Substitutions in a helical minibinder directed at MazF

The chemical problem at this site was to cover exposed aromatic and aliphatic side chains while accommodating the acidic and basic groups around them. The target was the mRNA interferase MazF from Actinomycetes, and the binder was a 66-residue design with two helices. Nothing was tested at the bench: the structures and all effects on binding were computed.

Target sequence: MGREKCQQGVVGTRLMHPIWLAQLDKTRPVLVLTREEVRAARDLVTVAPITSTVRGLSSEVVVGRRNGLDHESVVNLDSIATVPRKVLVRPLGGLLEEQEYDLTRAFQEAFDLAD

Starting binder: QFKKKAKKRIKKALKLLTKYAKKLKEFGKKDGFKSDDEYEIYKKKYEDAFDELLYLIRLYKFLEKQ

Modelled complex:
Amino acid sequence: MGREKCQQGVVGTRLMHPIWLAQLDKTRPVLVLTREEVRAARDLVTVAPITSTVRGLSSEVVVGRRNGLDHESVVNLDSIATVPRKVLVRPLGGLLEEQEYDLTRAFQEAFDLAD
Amino acid sequence: QFKKKAKKRIKKALKLLTKYAKKLKEFGKKDGFKSDDEYEIYKKKYEDAFDELLYLIRLYKFLEKQ
């Protein structure tokens, strides 16, 4: 009983994949896939772009205001890129622990399509 | 040949990731975990598997360009 609130808040905030505003070809949100501990020690990070263009693909993960965004958007795992860490401008939020399962499914779909 | 092996490792890593993510999700629904230690063990397993996945994806994309 007393563990539920601690586990939910702590997990969702500290170790889930964060969402940052990034300066790429234009300024856009990205899901940062590289873990914080690795990210701090490296010049490069792996990210997936977040767009408001929903194509309805099973390789998309729906994100929104509960994740720190202004509107409904999707994480596009088809376009994973490795970029300089310095392009990360400021944090916006992150995935919730319950959305991590959706992320793993979306990876499976994106990778099968690349086949 | 190396691309095929990397893709097979990616599929294995995704299988493990899905297993751990499901376990973490189920623990949240069932009013918590047996202990904080058990939750942290699965969370660590998930993190390690995700790091492996990212490494393998980078390797696979590099081999694709060869």

Each trial altered the best design so far, called the incumbent, and was compared with it. All substitutions were in the binder.

1. L16T+Y39F+Y60W. Binder Tyr39 had hydrogen-bonded to target Glu97, Tyr60 had rested on target Phe111, and Leu16 had made no lasting contact. By the model's reckoning, the variant was a weaker binder than the starting design, which was retained. Phe39 lay against target Arg14, and Trp60 only grazed Phe111. Removing the hydroxyl that engaged Glu97 was a plausible cost, though it was not tested alone.

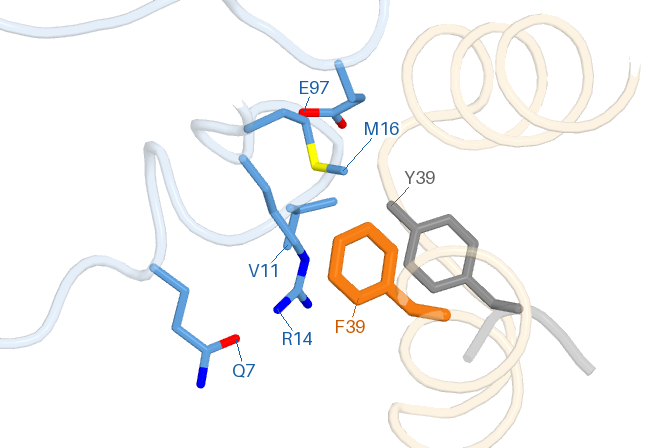
Y39F near target Arg14, Met16 and Glu97, with the old side chain gray, the new one orange and target residues blue. These views use one predicted model apiece and draw its polar contacts as dashes; the description keeps to bonds found in a majority of the models.

2. F33P+L53M. Binder Phe33, in the loop, had no steady partner, while Leu53 in helix 2 lay against target Phe107. With these substitutions, predicted association with the target deteriorated, and both were dropped. Met53 still met Phe107 and Pro33 remained unengaged, so the contacts offered no explanation. Proline may have strained the loop.

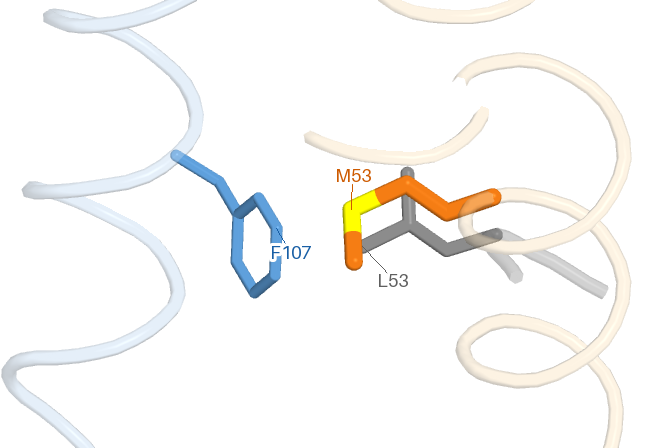
L53M beside target Phe107.

3. L14H+F33Y+F50Y. Binder Leu14 had covered target Phe107 and Gln108; Phe50 had nestled among target His17, Leu33, Leu103 and Phe107; Phe33 had been free of the target. The combination yielded a binder predicted to grip far less firmly than the incumbent, and it was discarded. The model could not place it reliably on MazF. Adding polar groups at two largely nonpolar contacts was a likely cause.

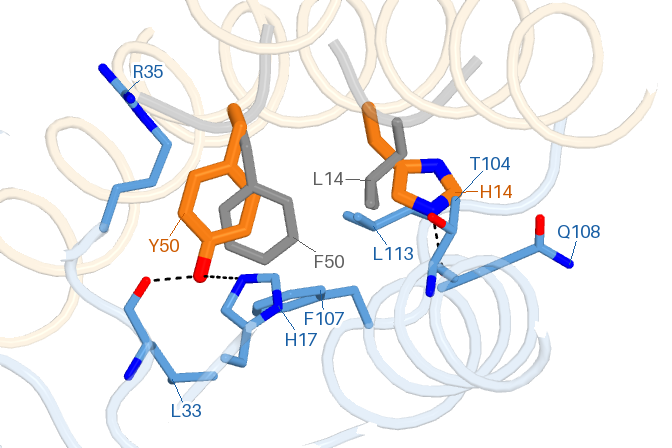
F50Y and L14H among target His17, Leu33, Phe107 and Gln108.

4. F33Y+E40H. Neither binder Phe33 nor Glu40 had touched the target consistently. The model rated this variant a stronger binder, and it became the incumbent. The new residues also lacked steady contacts, but elsewhere Lys43 formed a salt bridge with target Glu97, Lys7 hydrogen-bonded to the backbone of target Ala114, and Glu47 reached target Met16. Removing a negative charge near an acidic target surface may have helped indirectly. The result also made F33Y an unlikely sole cause of the loss in trial 3.

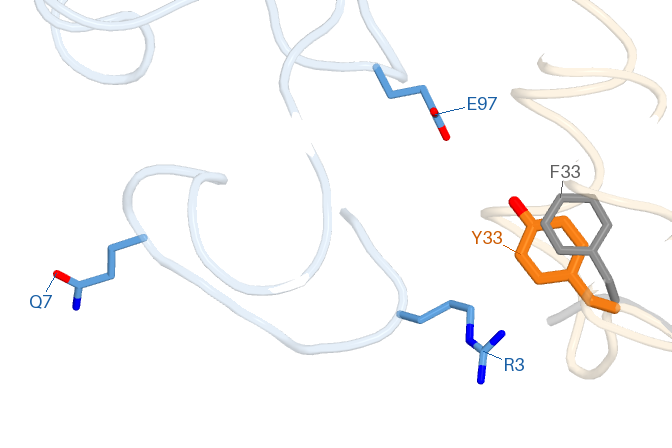
F33Y with target Arg3, Gln7 and Glu97.

5. E47D+L53I. Binder Glu47 had lain against target Met16 and Arg35, and Leu53 against target Phe107. Modelled association deteriorated sharply, leaving the incumbent in place. The shorter Asp47 kept only Arg35, Ile53 scarcely reached Phe107, and helix 1 lost links to target Tyr101, Ala114 and Asp115. Both replacements probably reached too little of the surface, and both are less favorable in helices.

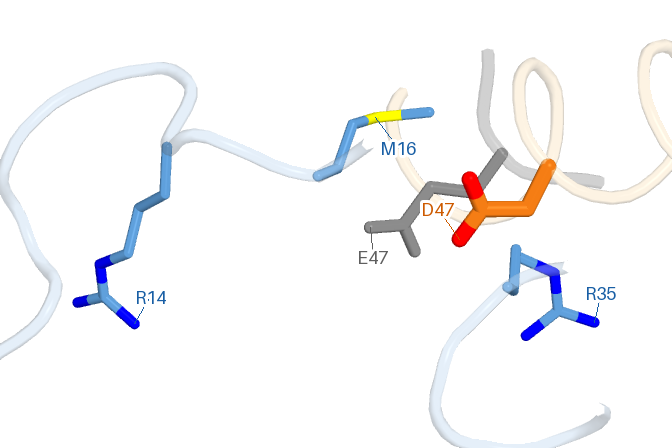
E47D near target Arg14, Met16 and Arg35.

6. L17N+K25N. Binder Leu17 had rested on target Thr104, while Lys25 had brushed target Glu98 and Tyr101. The pair gave a much looser predicted grip than the incumbent's and was not kept. Asn17 hydrogen-bonded to Thr104 and Asn25 met Glu98, but binder Thr18 lost its own bond to Thr104. The new bond apparently did not repay the loss of nonpolar cover, and two asparagines may have destabilized helix 1.

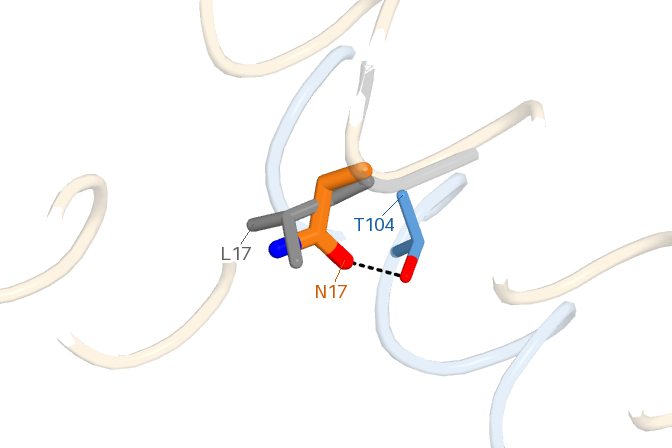
L17N beside target Thr104.

7. L14K+L54I. Binder Leu14 had contacted target Phe107, Gln108 and Phe111, and Leu54 had contacted target Leu33. By the model's estimate, this was a far weaker binder, so the incumbent stood. Lys14 hydrogen-bonded to the backbone of all three of leucine's former partners but no longer packed against Phe107. Ile54 added target Thr46 and Phe107. The price of placing a charge in an aromatic patch may have outweighed these additions.

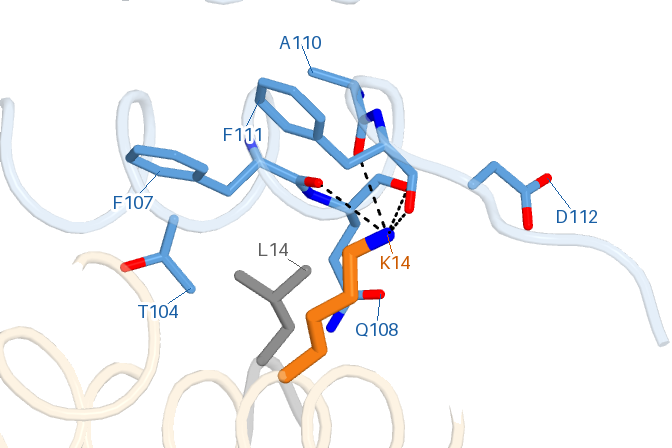
L14K among target Phe107, Gln108 and Phe111.

8. L17K+D36E+D51P. Binder Leu17 had touched target Thr104, Asp51 had formed a salt bridge with target Arg35, and loop residue Asp36 had no regular partner. Computed association fell steeply, and the set was rejected. No dependable bound arrangement emerged. Proline was the leading suspect, since it removed the carboxylate and put a residue lacking a backbone NH inside helix 2, although Lys17 could have contributed.

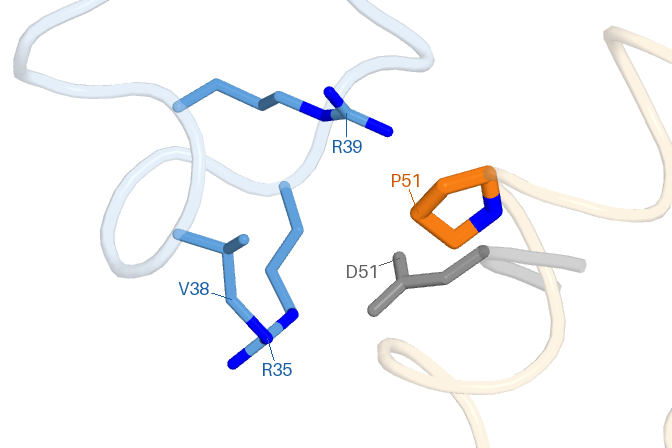
D51P near target Arg35, Val38 and Arg39.

9. K7I+A21N+R58Y. Binder Lys7 had bonded to the backbone of target Ala114, Ala21 had fitted against target Glu100 and Tyr101, and Arg58 had sat near the like charge of target Arg42. These substitutions yielded a binder expected to hold much less firmly, and none was retained. Ile7 merely skimmed target Phe111, Tyr58 met target Thr82, and Asn21 hydrogen-bonded to target Thr104. Binder Thr18 and Lys22 both lost target Tyr101, suggesting that the larger residue at 21 displaced helix 1.

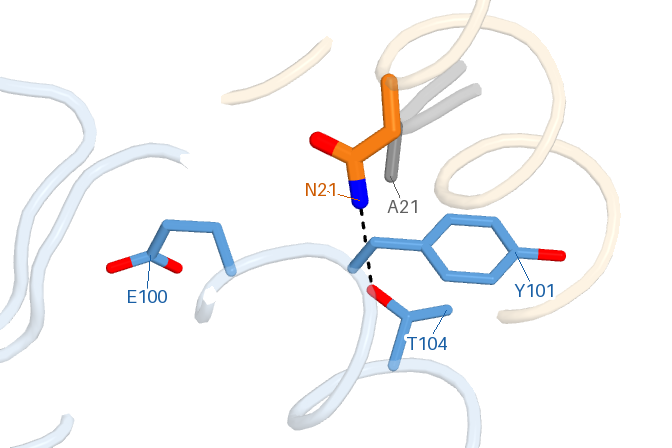
A21N beside target Glu100, Tyr101 and Thr104.

10. K7Y+Y46S. Binder Lys7 had engaged target Ala114, while Tyr46 had spanned target Met16, Glu100 and Thr104, hydrogen-bonding to Glu100. The model judged the variant a far weaker binder, and the incumbent remained. Tyr7 made only glancing contacts near the target's C terminus, and Ser46 hardly reached Met16. Serine probably left a gap where tyrosine had supplied both a broad ring and a well-placed hydroxyl.

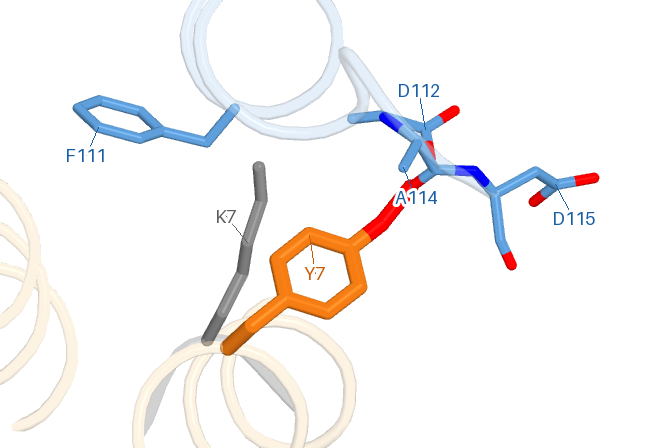
K7Y near target Phe111, Asp112, Ala114 and Asp115.

11. L14I+G28T. Binder Leu14 had lain on target Phe107, Gln108 and Phe111, whereas Gly28 had made no steady contact. With this pair, predicted association improved, and both substitutions were carried forward. Ile14 kept all three partners, Thr28 packed against target Glu97, and binder Tyr33 gained a hydrogen bond to the same glutamate. Links to target Ala114 and Asp115 were lost. Closer engagement of Glu97, with position 14 still nonpolar, could account for the net gain.

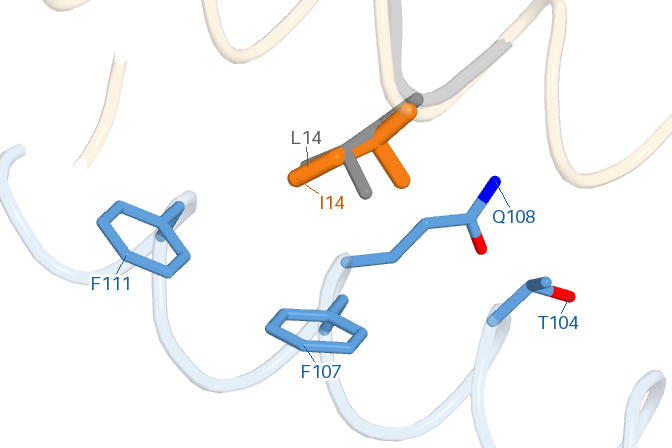
L14I among target Thr104, Phe107, Gln108 and Phe111.

12. K25Y+E47N+D51F. Binder Lys25 had touched target Glu98 and Tyr101, Glu47 had touched target Met16 and Arg35, and Asp51 had paired with that arginine. The resulting binder was predicted to grip far less firmly and was set aside. Tyr25 kept only Glu98, Asn47 kept only Arg35, and Phe51 found no stable partner. Stripping both carboxylates from beside Arg35 likely removed useful charge complementarity.

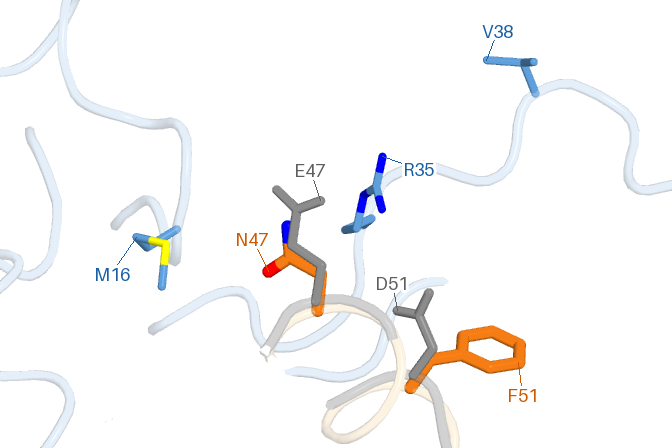
E47N and D51F near target Met16, Arg35 and Val38.

13. L17E+I57L. Binder Leu17 had covered target Thr104, and Ile57 had contacted target Phe107 and Phe111. By the model's reckoning, binding was much weaker, and the incumbent was unchanged. Glu17 stayed on Thr104 and Leu57 added target Ile80, but binder Ile10, Ile14 and Thr18 lost target Phe111, Phe107 and Tyr101, respectively. Helix 1 seemed to have shifted on these aromatic residues, for which either substitution could have been responsible.

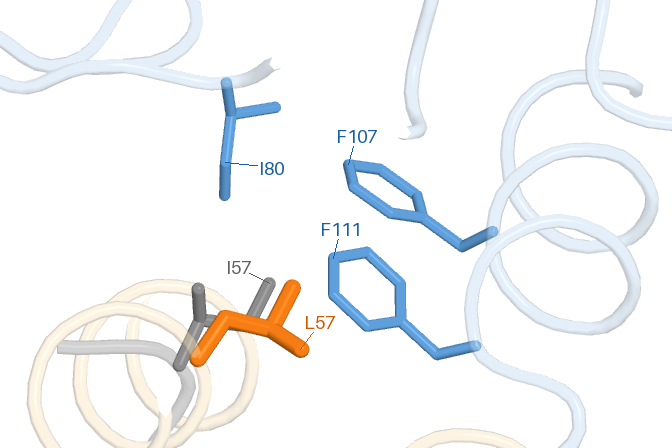
I57L among target Ile80, Phe107 and Phe111.

14. T18L+L24V+L53F. Binder Thr18 had touched target Tyr101 and hydrogen-bonded to target Thr104; Leu53 had rested on target Phe107; Leu24 had no consistent contact. Modelled association improved, making this variant the incumbent. Leu18 packed across Tyr101, Thr104 and target Arg105, while Phe53 bridged Phe107 and target Leu113. Binder Lys7 and Ile10 also met Leu113, and Val24 stayed unengaged. Broader nonpolar burial probably outweighed the lost hydrogen bond, although the individual contributions were not separated.

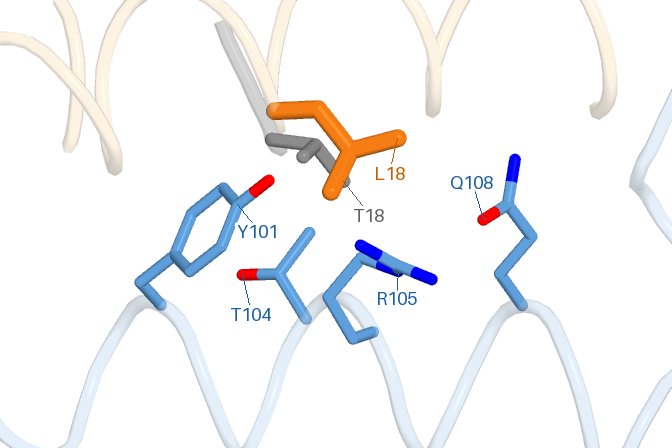
T18L beside target Tyr101, Thr104, Arg105 and Gln108.

15. L17H+F50Y. Binder Leu17 had lain on target Thr104, and Phe50 had filled the pocket formed by target Met16, His17, Leu33, Leu103 and Phe107. The pair produced a far looser computed grip and was discarded. The binder's new histidine bonded to Thr104. Tyr50 bonded to target His17 and the Leu33 backbone but gave up Leu103 and Phe107. Satisfying the hydroxyl may have drawn the ring away from the pocket's nonpolar side, consistent with trial 3.

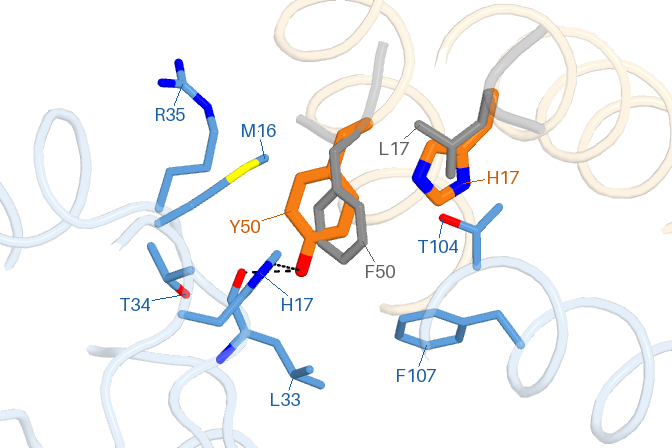
F50Y and L17H with target Met16, His17, Leu33, Thr104 and Phe107.

16. K7F+L17E. Binder Lys7 had packed against target Leu113, and Leu17 against target Thr104. The model rated the variant a weaker binder, so neither substitution was adopted. Both partners were retained, and Glu17 added a hydrogen bond to Thr104, so the contacts did not explain the decline. Partial burial of a carboxylate, or a more negative charge facing an acidic target, may have been responsible.

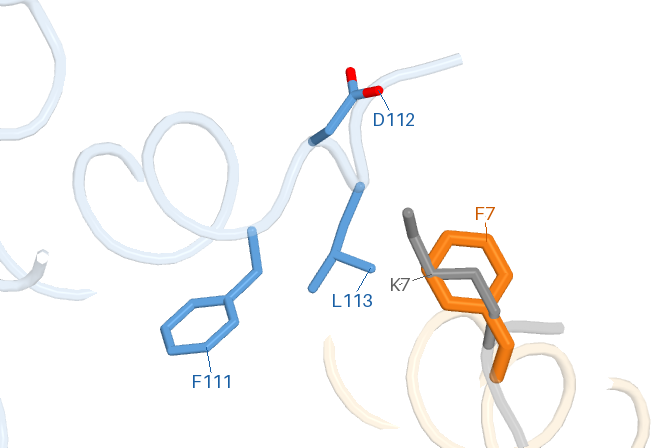
K7F near target Phe111, Asp112 and Leu113.

17. K11E+E47D. Binder Lys11 had rested on target Leu113, and Glu47 on target Met16 and Arg35. Predicted association deteriorated greatly, and the incumbent was kept. Glu11 lost steady contact, Asp47 retained only Met16, and binder Phe50 and Phe53 lost target Leu33 and Leu113, respectively. The acidic target C terminus may have repelled Glu11, while aspartate, as in trial 5, seemed too short to span both partners.

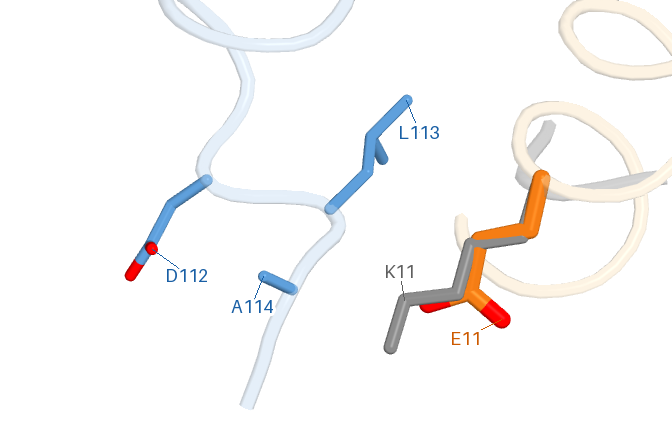
K11E near target Asp112, Leu113 and Ala114.

The best design overall came from trial 14 and carried L14I+T18L+L24V+G28T+F33Y+E40H+L53F. It was predicted to bind far better than the starting design, with a confidently modelled interface.

Final binder: QFKKKAKKRIKKAIKLLLKYAKKVKEFTKKDGYKSDDEYHIYKKKYEDAFDEFLYLIRLYKFLEKQ

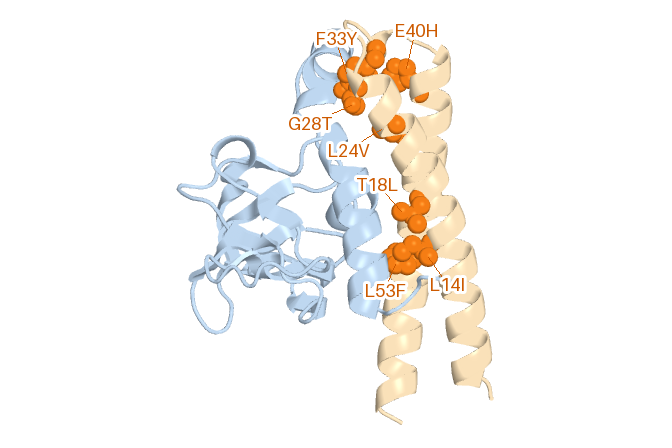
The final complex, with the target pale blue, the binder pale orange and side chains that differ from the start shown as orange spheres.

The predictions favored a continuous nonpolar face on the binder, with the caveat that every substitution was tried in combination. Phe50 and Phe53 supplied rings against target Phe107, while Ile10, Ile14, Leu54 and Ile57 extended coverage over target Leu113, Phe107, Leu33 and Phe111. Along the target helix bearing Tyr101 and Thr104, the favored design used leucines at binder positions 17 and 18 and a small alanine at 21.

Polar groups were favored around this core. Binder Tyr33, Tyr39 and Lys43 engaged target Glu97, with Thr28 packed alongside, and Tyr46 bonded to target Glu100. A full-length glutamate at 47 and an aspartate at 51 faced target Arg35, while lysines at 7, 11 and 15 lay near the acidic C terminus.

The predictions argued against polar or charged side chains at binder positions 14 and 17, a hydroxyl at 50, shortening at 46 or 47, loss of the acid at 51, and proline within helix 2. On this target, extra hydrogen bonds gained at the expense of nonpolar packing repeatedly accompanied weaker predicted binding.